Researcher: The target is a DUF1579 domain-containing protein from Actinomycetes: MDDELRRLDRLTGTWKVTGGVTGTTTYEWLDGGHFLVQRGVLDHDGHRVSMTEIIGRDHPFGEEPGTEIKARAYDADGNTLDYVYELDGDTLTIWGGFKGSPGYFRGTFDATGDRLTGDWVYPGGGYHAEMERIA

The starting nanobody, numbered sequentially rather than by an antibody scheme, is: QVQLQESGGGLVQPGGSLRLSCIASGRILDSEFVGWFRQVPGKERTFVSGIDWKDGSTYYVNSVKGRFTISRDRAKNTVYLQMNSLKPEDTAVYYCAAGRLFSSDLYWGQGTQVTVSS

Folding the sequences together gives this model.
Amino acid sequence: MDDELRRLDRLTGTWKVTGGVTGTTTYEWLDGGHFLVQRGVLDHDGHRVSMTEIIGRDHPFGEEPGTEIKARAYDADGNTLDYVYELDGDTLTIWGGFKGSPGYFRGTFDATGDRLTGDWVYPGGGYHAEMERIA
Amino acid sequence: QVQLQESGGGLVQPGGSLRLSCIASGRILDSEFVGWFRQVPGKERTFVSGIDWKDGSTYYVNSVKGRFTISRDRAKNTVYLQMNSLKPEDTAVYYCAAGRLFSSDLYWGQGTQVTVSS
Repeated sequence: MDDELRRLDRLTGTWKVTGGVTGTTTYEWLDGGHFLVQRGVLDHDGHRVSMTEIIGRDHPFGEEPGTEIKARAYDADGNTLDYVYELDGDTLTIWGGFKGSPGYFRGTFDATGDRLTGDWVYPGGGYHAEMERIA
Repeated sequence: QVQLQESGGGLVQPGGSLRLSCIASGRILDSEFVGWFRQVPGKERTFVSGIDWKDGSTYYVNSVKGRFTISRDRAKNTVYLQMNSLKPEDTAVYYCAAGRLFSSDLYWGQGTQVTVSS
């Protein structure tokens, strides 16, 4: 089945992150295959933060699943951050809060699928990020 | 808690114009944005346009760029959406919303219907 959520399987594994932030992150599916979990430790300008993110479609009990791939991240500073994921071919877009947001990540997988290169963009700032699969 | 009230919706022919207003009762924080979302029956709300409350920077989705203009009046606690060259595809309930980027805790108005029909 050609399902956008299942195509995020390209993220599974452990990645070394470099660029404007540095560290390591891991993606794995929860049992049942409906939610992808990211767990990472990233350093941005000397501030090191661990985080967990749950990625998938909303499915209110007793209703049909939503169509957007949504995510919520929980970090060690106690922040909750919301995202919308889109994967179009090799291009991954992660919208901050809602689709079309002025805050977003956009990156492209290389031909091997083992490298993802892109940028976070937001009002007043942004940074370049590169991810290389190491396991 | 800040309440948002939209007005200015209505029925208009293709190619026509409407101006939506969103009046806030209470303080909008300098760290927040105010924006417009729209919803077609049976679909989720989608972002249309937003404005940074502090510096007035504006944001638009591609489908409305060049046709819609967002502005704000800080003294009146009001945000406007000027909608020109309206198309049937713009038909929706338009919601004003405010809050911080990267947050699901936006606060919303009640919505105003815009119908573009020949």

Where does it sit?

Modeller: On target strands carrying T80 to Y83, G96, G103, W120 and Y122, and loops carrying F98, P102 and P123. All structures and binding effects here are computed and would need experiments to confirm them.

Researcher: What about the CDR3 swaps L101R and S104L? L101 rests on target F98, P102 and P123, while S104 hydrogen-bonds to target R72 and D82.

Modeller: The pair is predicted to impair binding severely, and no reliable pose emerges. Arginine probably suits that nonpolar patch poorly, and leucine lacks serine's hydroxyl.

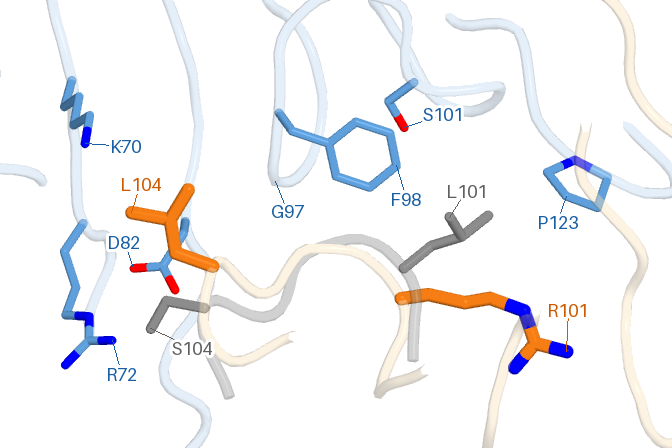
L101R and S104L near target F98 and D82, with old side chains gray, new ones orange and target residues blue. Here and below, any dashes link polar atoms that lie close in one sampled model; a bond that most other predictions lack is treated as absent in the text.

Researcher: And L101T with F102H? F102 lies against target Y83, G96, G103 and W120, its backbone hydrogen-bonded to that of D82.

Modeller: This is computed to be strongly unfavorable, with no dependable placement. Making both hydrophobic residues more polar may be the cost.

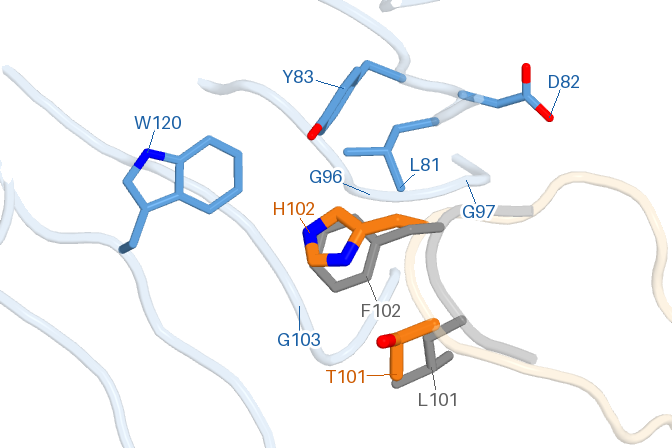
F102H and L101T near target Y83, G96 and W120.

Researcher: Y59G with S103L? Y59, in CDR2, covers target P102 and P123; S103, in CDR3, grazes target D82.

Modeller: Binding is predicted to be greatly impaired, and the pose is uncertain. Glycine removes a ring that plausibly stacks on the prolines, though leucine may contribute.

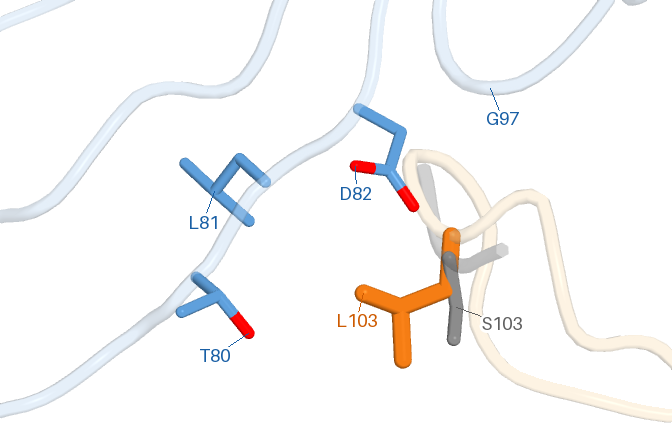
S103L near target T80, L81 and D82.

Researcher: D52M with S103H? D52, in CDR2, has no consistent contact, and S103 only that light one.

Modeller: The mutant is computed to be favorable and becomes the parent sequence. M52 reaches target P123, H103 brushes target T80 to D82 and G97, and binder S104 loses its bond to target R72. Extra nonpolar cover for the proline may help, but neither swap is isolated.

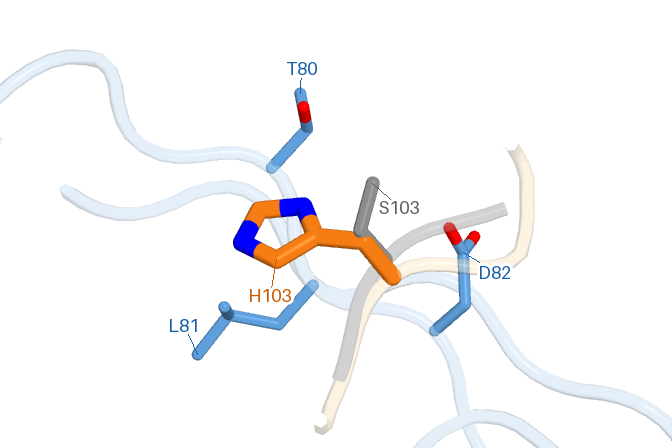
S103H near target T80, L81 and D82.

Researcher: F102K with S104G? F102 now also touches target Y122, and S104 still bonds to target D82.

Modeller: These are predicted to impair binding heavily, leaving no trustworthy pose. Lysine would bring charge into an aromatic-lined hollow, while glycine gives up a hydroxyl.

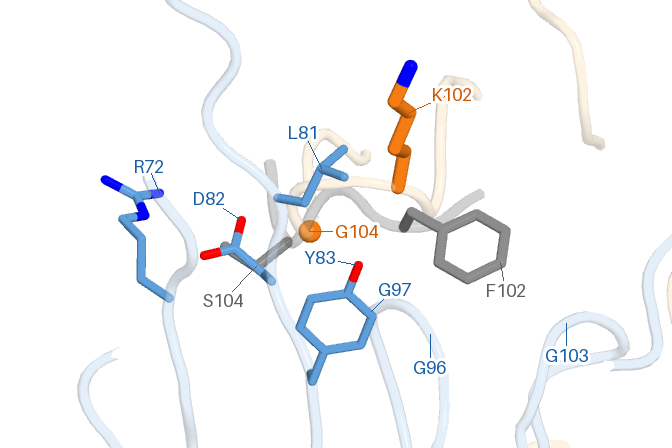
F102K and S104G near target D82 and Y83, overlaid on the parent's pose.

Researcher: L101T with F102I, replacing the leucine on the target's prolines and the ring in that hollow?

Modeller: That is computed to be very unfavorable, without a credible pose. Both newcomers branch close to the backbone, which may fit this loop badly.

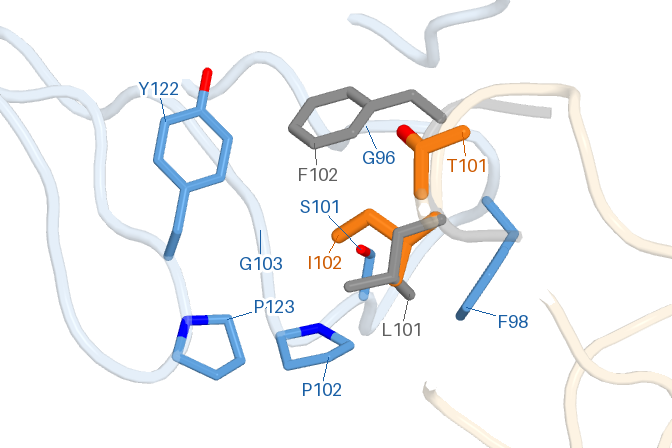
F102I and L101T near target F98, P102 and Y122.

Researcher: Y59W with F102L, at the same prolines and hollow?

Modeller: The mutant is predicted to impair binding. W59 keeps both prolines; L102 keeps the backbone bond and target Y83 and G96, but misses G103, W120 and Y122. That lost reach may matter, though tryptophan could share the blame.

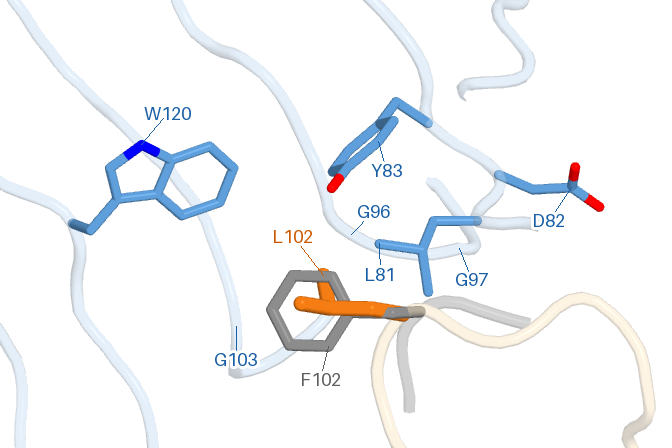
F102L near target Y83, G96 and W120.

Researcher: Y59N with F102Y, changing those two contacts differently?

Modeller: It is computed to be unfavorable. N59 holds only target P102, Y102 trades target W120 and Y122 for L81, and binder L101 loses target F98 and P123. Thinner packing seems to outweigh a new salt bridge from binder E44 to target K99.

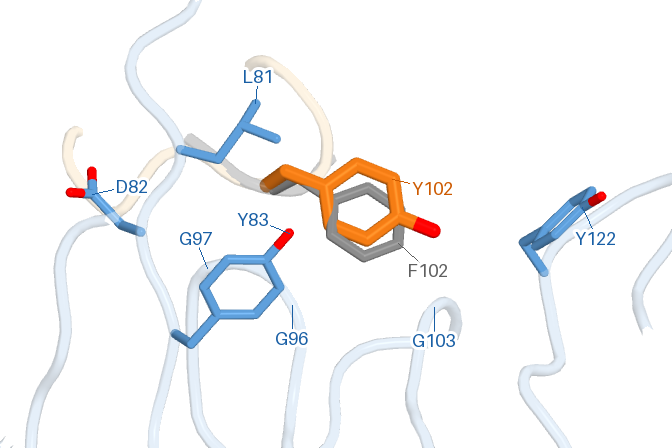
F102Y near target L81, Y83 and Y122.

Researcher: F33E with L101V? F33, in CDR1, shares target F98 with L101.

Modeller: A large impairment of binding is predicted. E33 touches target F98 and P102, V101 retains only P102, and binder F37 loses F98. A carboxylate and a shorter side chain probably cover this greasy patch poorly.

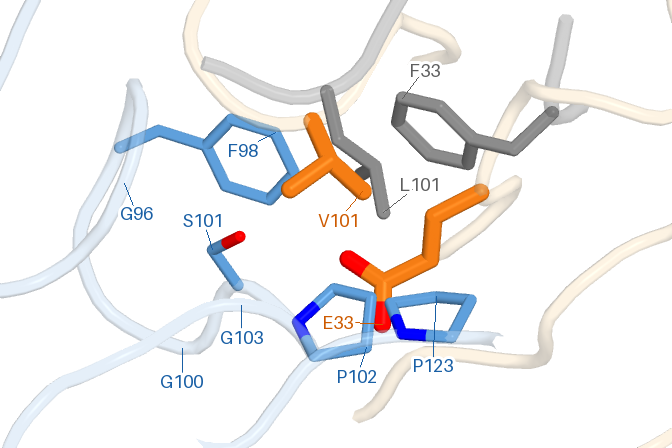
L101V and F33E near target F98, P102 and P123.

Researcher: L101D with F102Y, on that patch and the neighboring hollow?

Modeller: The pair is computed to be highly unfavorable. The pose shifts: D101 makes no lasting contact, Y102 moves onto target F98 and the prolines, and binder S104 loses its bonds to target D82. Aspartate likely avoids the nonpolar surface.

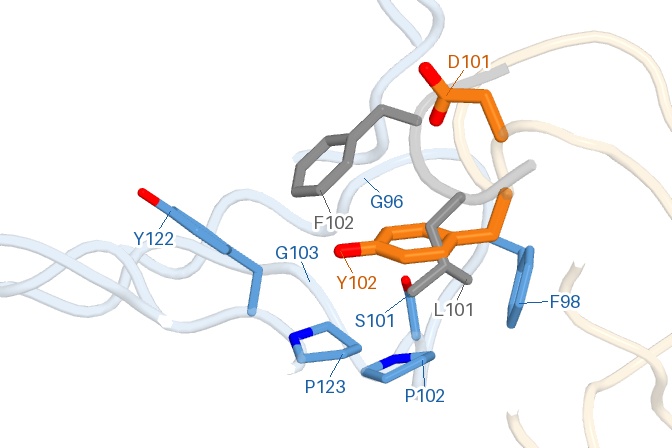
F102Y and L101D near target F98, P102 and P123, with the old binder overlaid on the new pose.

Researcher: S104T with L106Y? S104 bonds to target D82, and L106, in CDR3, leans on target F98.

Modeller: This is computed to be roughly neutral, so the parent sequence stays. Y106 still meets F98, and T104 keeps its backbone bond to D82 but not the side-chain one. That hydroxyl bond may be dispensable, unless tyrosine compensates.

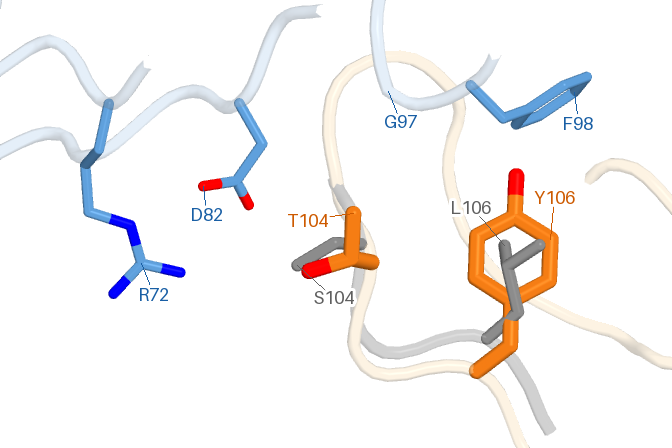
S104T and L106Y near target D82 and F98.

Researcher: Y59R with S104T, at the target's prolines and D82?

Modeller: Together they are predicted to impair binding sharply. R59 hydrogen-bonds to target Y104 but leaves P123, and T104 makes no bond to D82. Since threonine was tolerated alongside L106Y, arginine is the likelier cause.

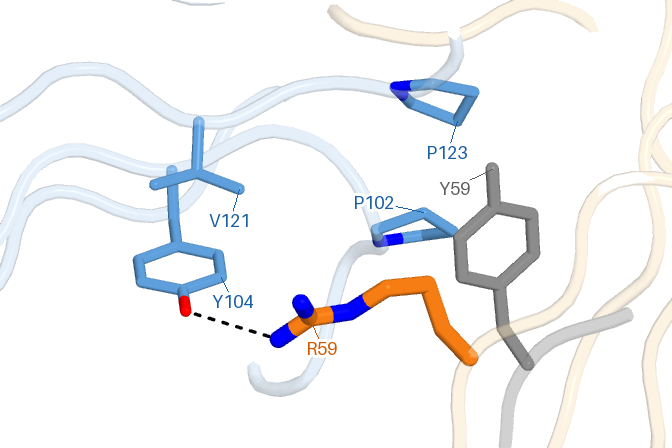
Y59R near target P102, Y104 and P123.

Researcher: F33L with F102A, replacing the rings on target F98 and in the hollow?

Modeller: They are predicted to improve binding, giving a new parent sequence. L33 meets target P102, and A102 keeps the backbone bond plus target Y83 and G96. Binder S104 switches from target D82 to T80, H103 settles on target L81, and E44 forms a salt bridge with target K70. This rearrangement may offset the missing ring.

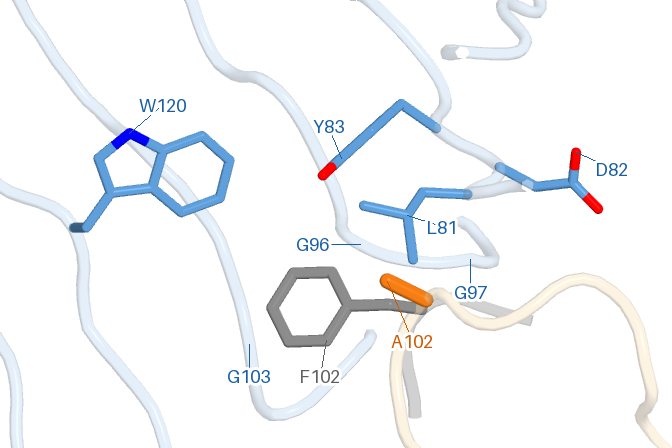
F102A near target D82, Y83 and G96.

Researcher: H103N with S104E, replacing those contacts with target L81 and T80?

Modeller: The result is computed to be strongly unfavorable, with no convincing pose. Glutamate near target D82 may be repelled, and asparagine offers L81 less surface.

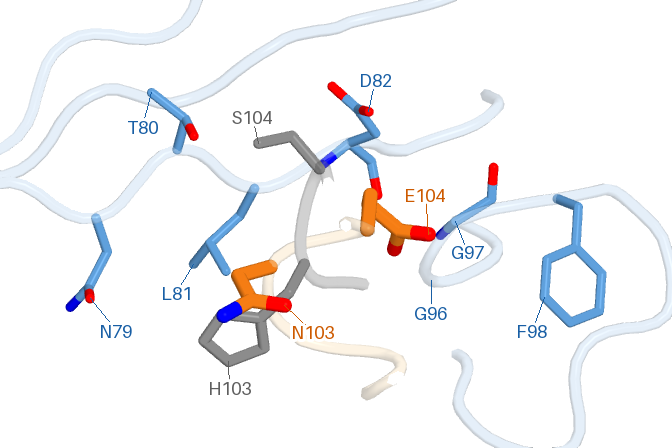
S104E and H103N near target T80, L81 and D82, overlaid on the parent's pose.

Researcher: Y59F with L101G? Both old residues touch the target's prolines, and L101 also touches F98.

Modeller: Binding is predicted to be badly impaired, and placement is unreliable. Phenylalanine keeps a ring, so losing the whole leucine side chain is the likelier reason.

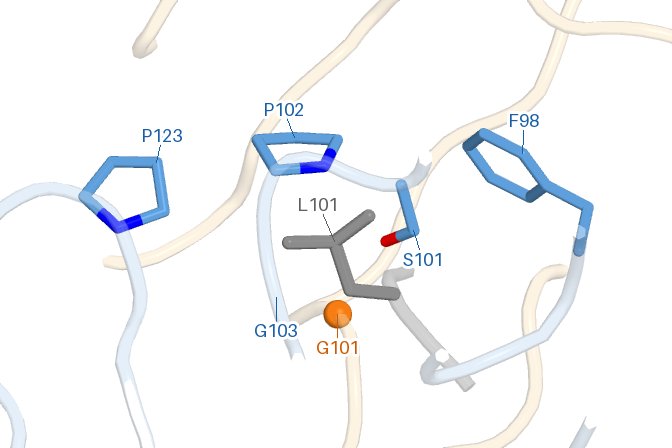
L101G near target F98, P102 and P123.

Researcher: L33F with S104L? L33 touches target P102, and S104 bonds to target T80.

Modeller: This is computed to be very unfavorable, and no pose is dependable. Earlier parents accommodated F33, so I suspect leucine is too bulky or nonpolar beside the strand.

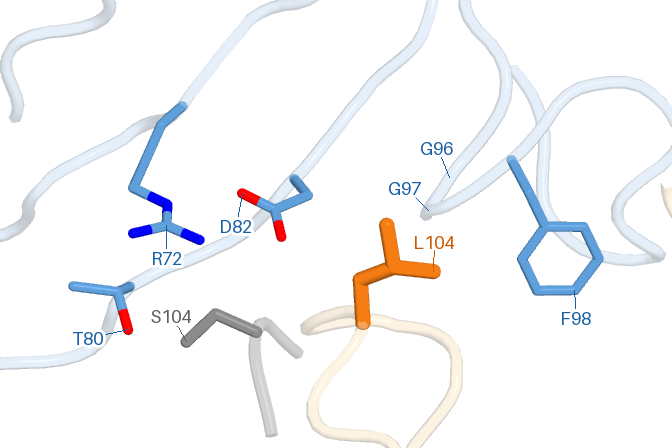
S104L near target T80 and D82, overlaid on the parent's pose.

Researcher: E32Y with A102F? E32, in CDR1, has no stable contact; A102 touches target Y83 and G96.

Modeller: The mutant is predicted to improve binding and becomes the parent sequence. F102 regains target G103, W120 and Y122, and binder L33 adds target F98. S104 returns to target D82, while the K70 salt bridge and L81 contact go. Refilling the hollow plausibly helps; Y32 makes no consistent contact, so contacts cannot explain any role it has.

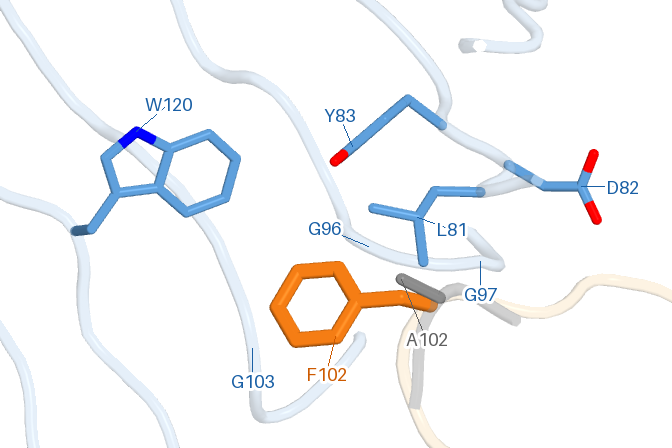
A102F near target Y83, G103 and W120.

Researcher: Y59K with F102N, again at the prolines and hollow?

Modeller: The pair is computed to be heavily unfavorable. K59 keeps only target P102, N102 keeps just the backbone bond and target G96, and binder L101 loses target P123. Polar side chains probably serve both surfaces poorly.

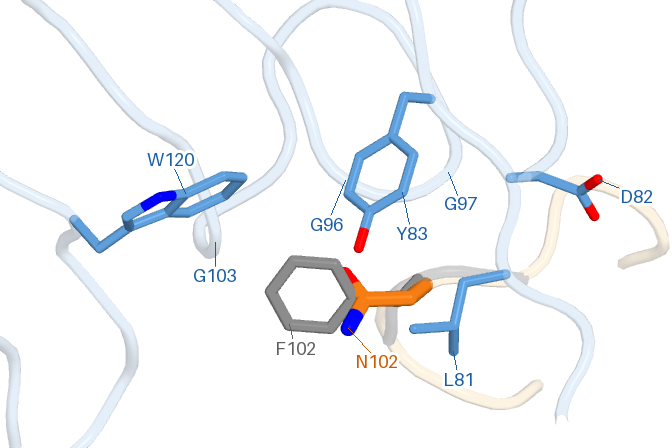
F102N near target D82, Y83 and G96.

Researcher: Which design comes out best?

Modeller: The one carrying E32Y, F33L, D52M and S103H, which is predicted to improve binding greatly over the start, with a confidently modelled interface: QVQLQESGGGLVQPGGSLRLSCIASGRILDSYLVGWFRQVPGKERTFVSGIMWKDGSTYYVNSVKGRFTISRDRAKNTVYLQMNSLKPEDTAVYYCAAGRLFHSDLYWGQGTQVTVSS

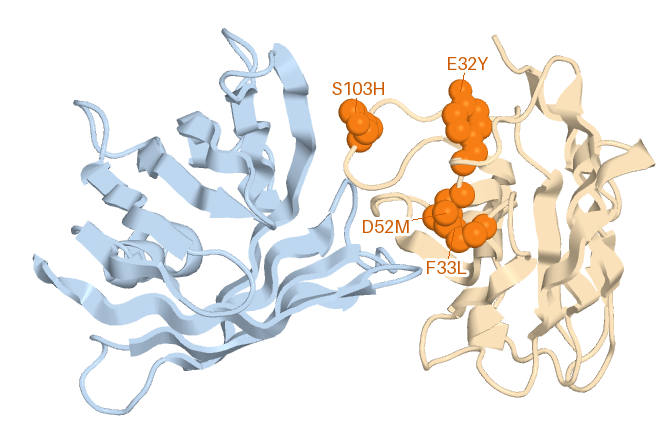
The final complex, with the target pale blue, the binder pale orange and side chains that differ from the start as orange spheres.

Researcher: What does this target want from a binder?

Modeller: The predictions favor nonpolar cover for target F98, from binder L33, F37, F47 and L106, and for target P102 and P123, from Y59 and L101, with M52 on P123. Binder position 102 pairs its backbone with target D82, and phenylalanine there reaches W120 and Y122, although alanine also features in an improved mutant. Position 104 suits a small hydroxyl-bearing residue.

They disfavor charge at binder positions 59, 101 and 102, shrinking L101, and leucine or glutamate at 104. Every swap came paired with another, so these single-position preferences remain inferences.